# Antibody changes at a cysteine-rich loop of a DUF1450 protein

The site on this DUF1450 domain-containing protein from Bacillota poses a mixed chemical problem. Its central loop, rich in cysteine and glycine, offers little side-chain bulk to grip, so a binder must meet backbone polar groups while also accommodating nearby hydrophobic and charged side chains. All structures and binding outcomes described here are computed, not measured.

Target sequence: MEIVICQLTLEALDNNLKEYLTQNCADDTVLVAKCIGCCGECASTYVVLVDGDPVVASSREKLLERLHSL

Starting antibody Fv: VH: EVQLLESGGGLVQPGGSLRLSCAASGFTRSYHTDAWVRQAPGKGLEWVSLLNPYVGKIYYADSVKGRFTISRDNSKNTLFLQMNRLRVEDTAVYFCVRQFFVDFEVRYLWGRGTLVTVSS VL: DIQMTQSPSTLSASVGDRVTMTCRASQTIYSNLAWYQQKPGKAPKLLIYQADTLESGIPSRFSGSGSGTEFTLTISSLQPDDVATYYCQQRYNGFTFGLGTKVEIK

Folding the sequences together gives this model.
């Protein structure tokens, strides 16, 4: 899977999210984009794109659970 | 080819209502942040409302809160703006704007606009 | 709403001049800022998104910079085709626009 993190999420919500996902999703590609289309919500909500589709969660742990269930 | 086409503009009296439509075609994804932006004659751009389906949030400019309602019918791929209790200062060209992606880069497509005139 | 303050409201310069205009947000918007060009009777045209990223097909004489609350659009060598009104837009919470900077040739 290609997992795309918004740069705003890294700047404003969770600056270690890329490393966290890289370590826990070893078979997936983890990328950072300037914008994923979620506007300012990337500053307060975990939103990533997985192969172009949004995955939303309230925490990094919940996000990982949803990514692993794919 | 991606396309947005607004309709439903026209002349209406103060206190009246109009419903604008924006038909979207040529898009392959279903998740889009959509917006309405307006421009009064000879004036600058003013955002009106935004629908962010990623987190299910809707935003309104202070000038239209309680009077305007944005909605979307995904089965018809159509964005709506219900405008109630219209005022003369609501007179403007209303643009539909849609976010979409090309090669993981966000893009925004603007429609051609539909004119709303509020006068007695 | 996040307020966007643009300055100057009007800018006059000669062809070939380097021109700059600014946009200030009432609270941090990080890098969620876009710049548009609009000519009379036409829809706005996107120039810059995410504060500093040039839209495809836009001449390289346009550039953007800034983050947080203060942002700048620069035209490195003003051309006659650049006569227009320029708007900044925040994309952090809602889509608030500045009031515009009108660029004219002396």
């Amino acid at each position: 899977m290609e997992i795309v993190i918004c740069q705003l999420t890294l700047e404003a919500l969770d600056n270690n999210l890329k490393e966290y996902l890289t370590q826990n999703c070893a078979d997936d590609t983890v990328l950072v984009a300037k914008c994923i289309g979620c506007c300012g919500e990337c500053a307060s909500t975990y939103v990533v794109l997985v192969d172009g589709d949004p995955v939303v969660a309230s925490s990094r742990e919940k996000l990982l659970e949803r990514l692993h269930s794919l | 080819e991606v396309q947005l086409l607004e309709s439903g503009g026209g002349l209406v009296q103060p206190g009246g209502s109009l419903r604008l439509s924006c038909a979207a075609s040529g898009f392959t994804r279903s998740y889009h942040t959509d917006a309405w932006v307006r421009q009064a004659p000879g004036k600058g751009l003013e955002w009106v409302s935004l629908l962010n389906p990623y987190v299910g949030k809707i935003y309104y400019a202070d000038s239209v809160k309680g009077r305007f309602t944005i909605s979307r019918d995904n089965s018809k791929n159509t964005l709506f703006l219900q405008m109630n209790r219209l005022r003369v200062e609501d007179t403007a060209v209303y643009f539909c704007v849609r976010q979409f992606f090309v090669d993981f880069e966000v893009r925004y497509l603007w429609g051609r606009g539909t004119l709303v005139t509020v006068s007695s | 709403d996040i307020q966007m303050t643009q300055s100057p409201s009007t800018l006059s310069a000669s062809v070939g001049d380097r021109v700059t205009m600014t946009c200030r947000a009432s609270q941090t918007i990080y890098s969620n800022l876009a710049w548009y060009q609009q000519k009379p009777g036409k829809a706005p045209k996107l120039l810059i998104y995410q504060a500093d990223t040039l839209e495809s097909g836009i001449p390289s004489r346009f550039s953007g910079s800034g983050s947080g609350t203060e942002f700048t659009l620069t035209i490195s060598s003003l051309q006659p085709d650049d006569v227009a009104t320029y708007y900044c837009q925040q994309r952090y919470n809602g889509f608030t626009f500045g009031l515009g900077t009108k660029v004219e040739i002396k």

Residues are numbered sequentially along each chain. Antibody residues are marked VH or VL, and all others belong to the target. Each trial modifies the best design so far and is compared with it.

## Trial 1: VH Y31K

VH Y31, in CDR-H1, rests against target P54 and becomes lysine. The change is predicted to destabilize the complex and is dropped. No reliable binding geometry emerges, perhaps because a flexible, charged side chain is a poor partner for the nonpolar proline ring.

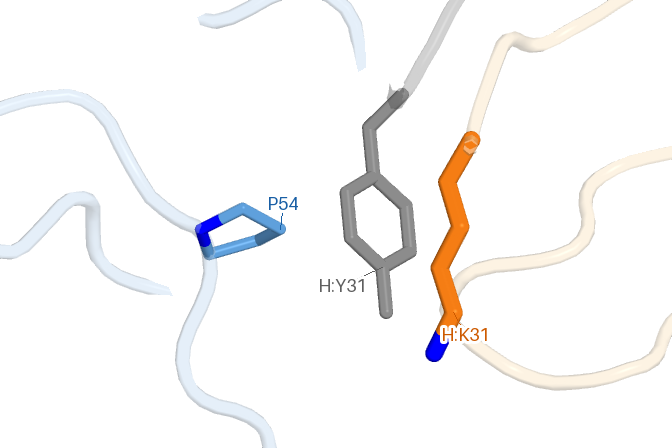
VH Y31K beside target P54, with the old side chain in gray, the new one in orange and the target in blue. Each close-up shows one of several predicted models, with close polar atoms joined by dashes; the text counts only contacts that most of the models share.

## Trial 2: VH Y31H, VH F101G and VL F95Q

Three aromatics are replaced: VH Y31 on target P54, VH F101 (CDR-H3) on I36 and L49, and VL F95 (CDR-L3) on C39. The variant ranks worse and is discarded. Its placement is uncertain. The combined loss of hydrophobic surface is a plausible cause, though no single change can be blamed.

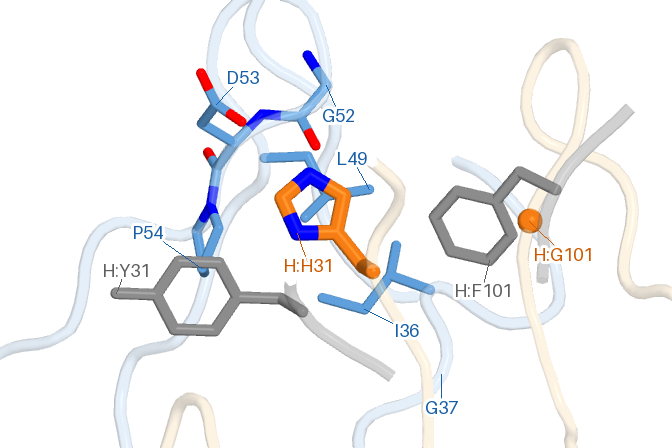
VH Y31H and F101G, overlaid on the earlier design's pose, near target I36, L49 and P54.

## Trial 3: VH Y54R

Arginine replaces VH Y54, a CDR-H2 residue lying against target G37, C38 and P54. The predicted effect is negative, so tyrosine stays. The antibody has no dependable position in the model, suggesting that this uncharged patch suits a flat ring better than a cation.

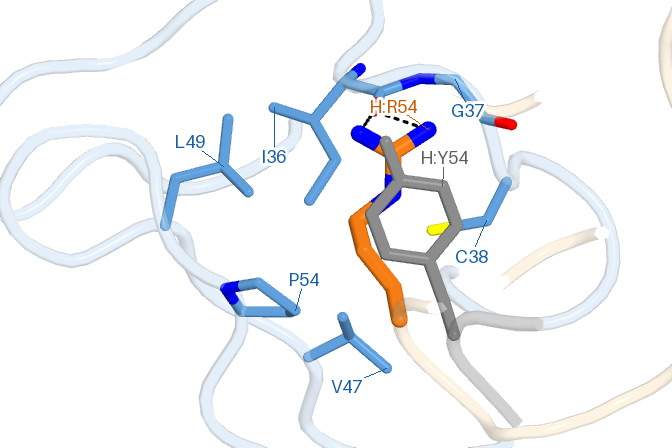
VH Y54R among target residues including G37, C38 and P54.

## Trial 4: VH Y54F, VH F101Y and VL Y92G

VH Y54 loses its hydroxyl, and VH F101, on target I36 and L49, gains one. Glycine replaces VL Y92, which touches L8, G40 and A43 and forms a backbone hydrogen bond with G40.

The predicted effect is neutral, and the changes are not kept. VH F54 retains only P54, while VH Y101 adds C35. VL G92 merely grazes G40, whose backbone now bonds with that of VL R91. Gains and losses may cancel.

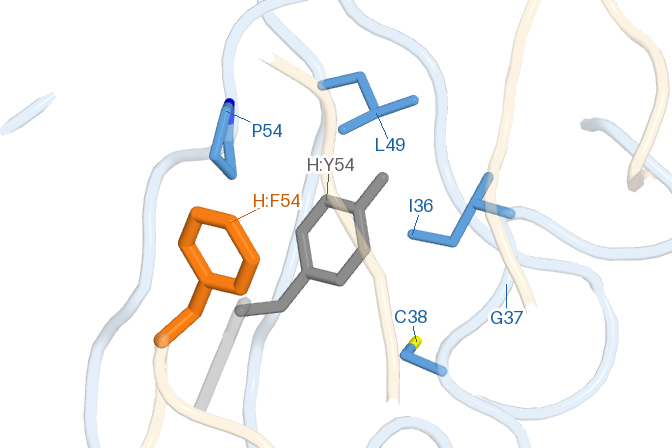
VH Y54F near target G37, C38 and P54.

## Trial 5: VH Y31R, VH Y59W and VL Y30T

Alongside VH Y31 on target P54, this trial alters VH Y59, which hydrogen-bonds to E41, and VL Y30, which covers helical L8 and A12. The set ranks worse and is dropped, with no trustworthy pose. Charge beside the proline, loss of the hydroxyl that likely serves E41, and less cover for the helix could each contribute.

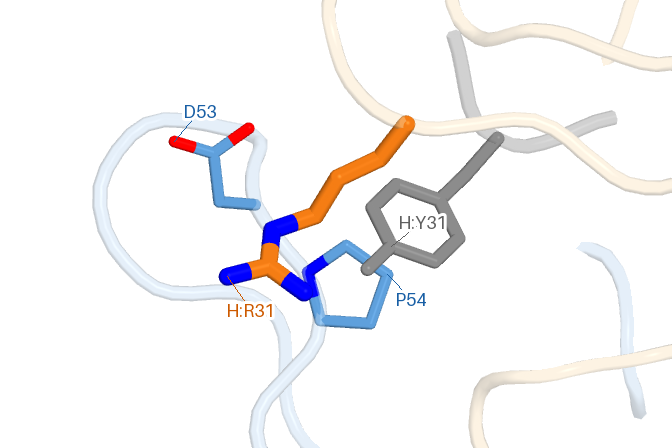
VH Y31R beside target D53 and P54.

## Trial 6: VH Y31P, VH F101W and VL T53S

The original residues contact target P54 (VH Y31), I36 and L49 (VH F101), and K34 (VL T53, by a hydrogen bond). Together the changes are predicted to destabilize the complex, and none is retained. The binding geometry is unresolved. Proline may distort CDR-H1, or tryptophan may crowd its site.

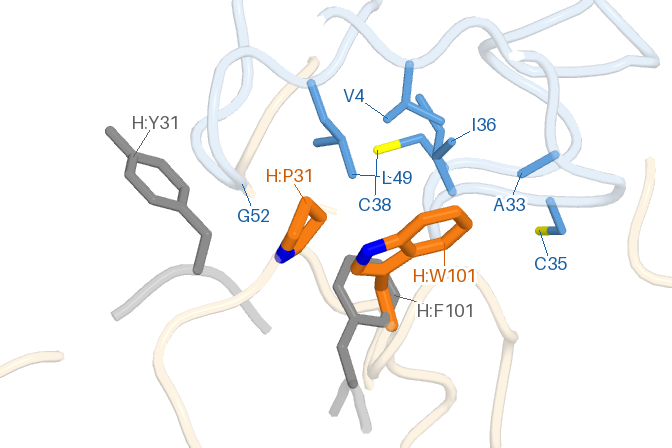
VH F101W and Y31P with target residues including C35, I36 and L49.

## Trial 7: VH Y31V, VH V55N and VH F101I

Branched aliphatic residues replace VH Y31 on target P54 and VH F101 on I36 and L49, while asparagine replaces VH V55, which leans on E41. This variant ranks worse and is set aside. No convincing complex forms in the model. The smaller side chains may lack reach, but their effects cannot be separated from that of the asparagine.

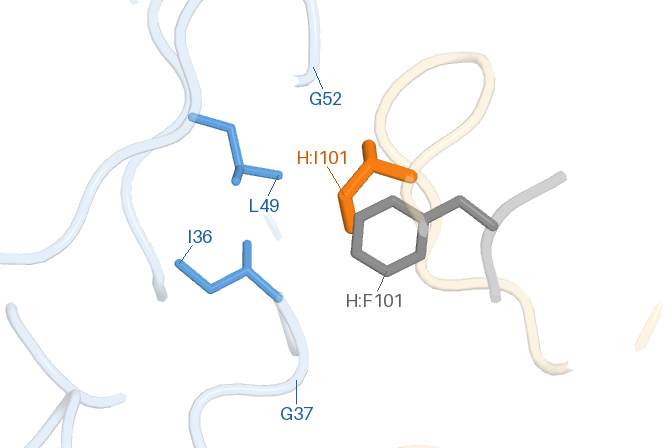
VH F101I near target I36, G37 and L49.

## Trial 8: VL T53Y

VL T53 in CDR-L2 hydrogen-bonds to target K34 and becomes tyrosine. The predicted effect is negative, and threonine remains. The pose is uncertain. Both residues carry a hydroxyl, but tyrosine holds it much farther from the backbone, probably out of place for the lysine.

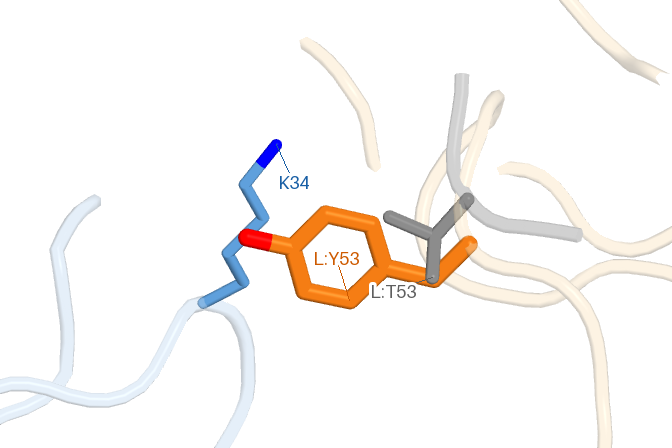
VL T53Y beside target K34.

## Trial 9: VH Y31D, VH Y59P and VH V106L

These changes affect VH Y31 on target P54, the hydrogen bond from VH Y59 to E41, and VH V106, which contacts C35 from CDR-H3. The combination ranks worse and is dropped, without a reliable docking arrangement. Aspartate near target D53 may be repelled, and proline cannot donate a hydrogen bond to E41.

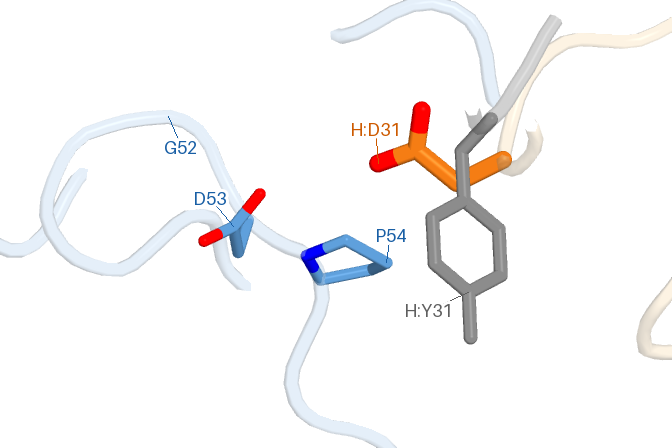
VH Y31D, overlaid on the earlier design's pose, near target G52, D53 and P54.

## Trial 10: VL Y92F

VL Y92, in CDR-L3, contacts target L8, G40 and A43 and here loses only its hydroxyl. The change is predicted to stabilize the complex and is carried forward.

VL F92 keeps A43 but loses L8 and G40, including the backbone bond. Elsewhere, VH F104 gains V32 and A33. A wholly nonpolar ring may let the antibody settle closer to that target strand, although the local contacts alone do not explain the gain.

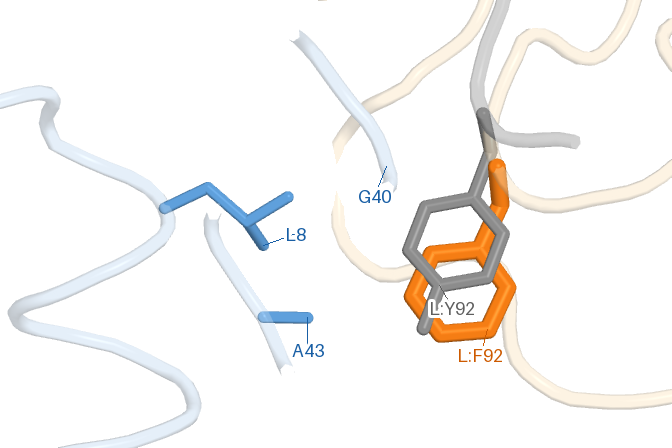
VL Y92F with target L8, G40 and A43.

## Trial 11: VH V106L

VH V106, against target C35, is lengthened to leucine. The variant ranks about the same, so valine stays. Leucine also contacts C35, and its extra carbon finds no new partner.

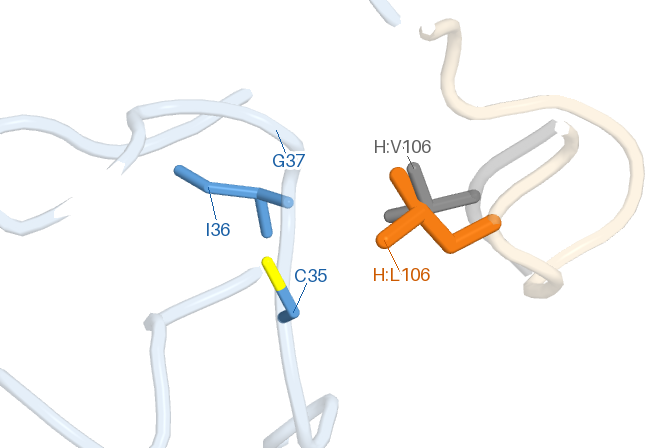
VH V106L near target C35, I36 and G37.

## Trial 12: VH T33V, VL N32V and VL Y49M

VH T33 hydrogen-bonds to the backbone of target G37, VL N32 lightly brushes L8 and C39, and framework residue VL Y49 has no persistent target contact. Their replacement has a positive predicted effect, and all three changes are kept.

VH V33 gives up the hydrogen bond and only grazes G37, VL V32 skims L8, and VL M49 stays clear of the target. VH V106 gains I36, while VH K57 no longer packs against E41. A less polar surface may fit the loop better, but no change can be credited individually.

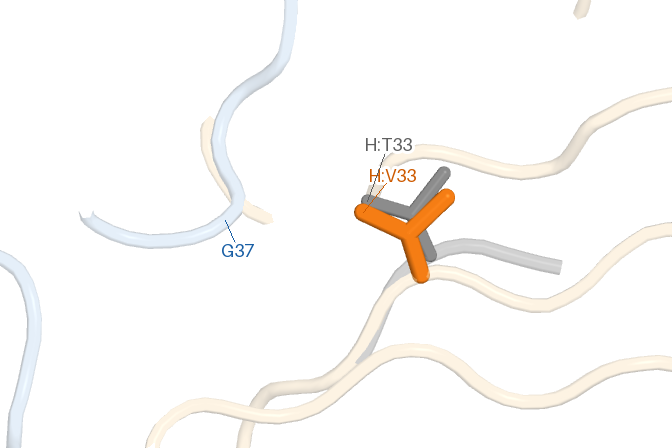
VH T33V beside target G37.

## Trial 13: VL R91L

Leucine replaces VL R91, whose backbone hydrogen-bonds to that of target G40. The predicted effect is neutral, and arginine is retained. VL L91 sits loosely by C39 and G40, and VL Q50 loses its bond to the K34 backbone. The arginine's charge appears dispensable.

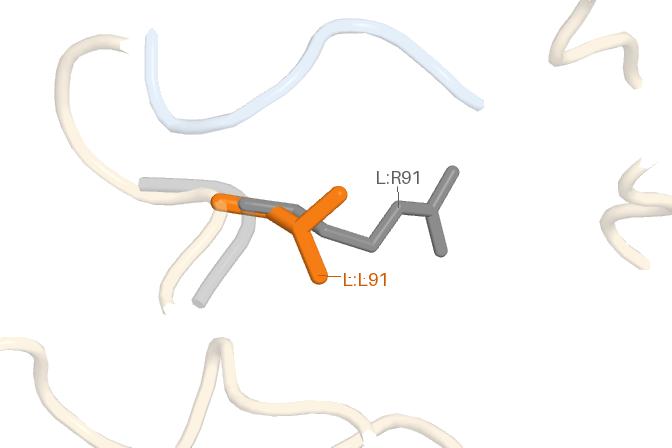
VL R91L, with no target residue near enough to be drawn.

## Trial 14: VH V106L

VH V106 now touches both target C35 and I36 when it is changed to leucine. The variant ranks worse and is discarded.

Leucine holds only C35. VH F101 loses A33 and C35, and VH F104 loses A33, although VH K57 regains packing on E41 and VL F92 reaches L8. In this background, the longer side chain may nudge CDR-H3 away from the target.

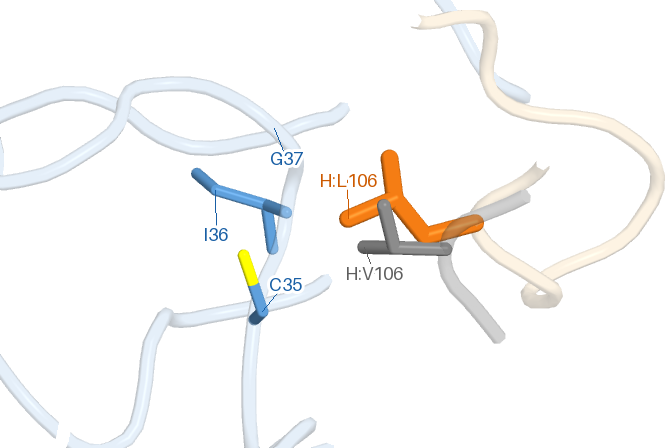
VH V106L with target C35, I36 and G37.

## Trial 15: VH R29P, VH Y31L and VL R91L

VH R29 hydrogen-bonds to the backbone of target G52, VH Y31 rests on P54, and VL R91 pairs with G40 through the backbone. The three changes are predicted to stabilize the complex and are adopted.

VH P29 makes no lasting contact, VH L31 keeps P54, and VL L91 preserves the G40 bond. VH Y54 shifts from P54 to I36, VL F92 gains L8, and VH V106 loses I36. Leucine may preserve nonpolar cover on P54 while proline stiffens CDR-H1. VL R91L was neutral alone, which points toward the VH changes or the combination.

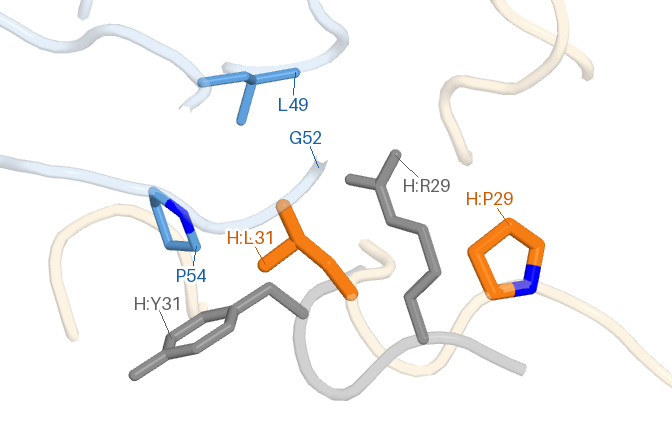
VH Y31L and R29P near target L49, G52 and P54.

## Trial 16: VH V106L

Leucine again replaces VH V106, which now contacts only target C35. The predicted effect is negative, and valine is kept. C35 remains in contact, but VH Q99 loses its packing against G37. The extra length seems to add nothing and, depending on the background, to disturb neighboring CDR-H3 contacts.

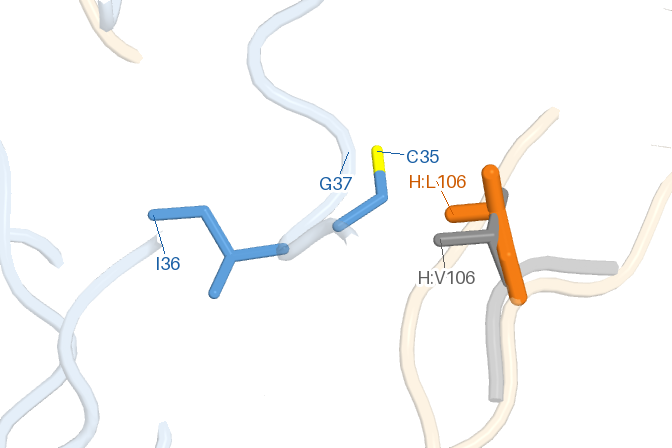
VH V106L beside target C35, I36 and G37.

## The resulting design and what the target favors

The best design overall comes from trial 15 and carries VH R29P, Y31L and T33V with VL N32V, Y49M, R91L and Y92F. It ranks far better than the start, and its predicted interface is moderately confident.

Final Fv: VH: EVQLLESGGGLVQPGGSLRLSCAASGFTPSLHVDAWVRQAPGKGLEWVSLLNPYVGKIYYADSVKGRFTISRDNSKNTLFLQMNRLRVEDTAVYFCVRQFFVDFEVRYLWGRGTLVTVSS VL: DIQMTQSPSTLSASVGDRVTMTCRASQTIYSVLAWYQQKPGKAPKLLIMQADTLESGIPSRFSGSGSGTEFTLTISSLQPDDVATYYCQQLFNGFTFGLGTKVEIK

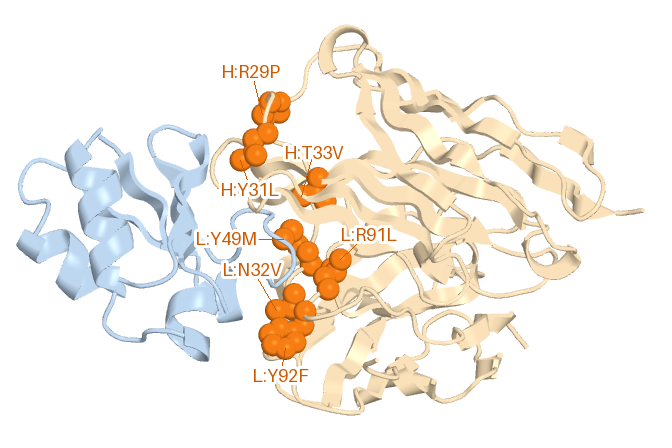
The final complex, with the target in pale blue, the antibody in pale orange and the changed side chains as orange spheres.

The predictions favor aromatic cover for the target's hydrophobic surface: VH Y54 on I36 through C38 and on L49, VH F101 on A33, C35, I36 and L49, and VH F104 on V4, L31 and A33. VL Y30 covers the L8 helix, VL F95 meets C39, and VL F92, preferred over tyrosine, spans L8 and A43. Aliphatic residues fill in, with VH L31 on P54, VH V33 on C39, VH V106 on C35 and VL V32 on L8.

Polar groups in the model have specific partners. VH Y54, Q99 and N52 bond to the backbone of I36, G37 and C38, respectively, and the VL L91 backbone pairs with G40. VH Y59 bonds to E41, while VL D52 forms a salt bridge and VL T53 a hydrogen bond with K34.

The predictions disfavor positive charge at VH 31 or VH 54, a bulky ring at VL 53, and leucine in place of VH V106. Smaller residues at VH 101 and replacements for VH Y59 also warrant caution, though they are tested only alongside other changes.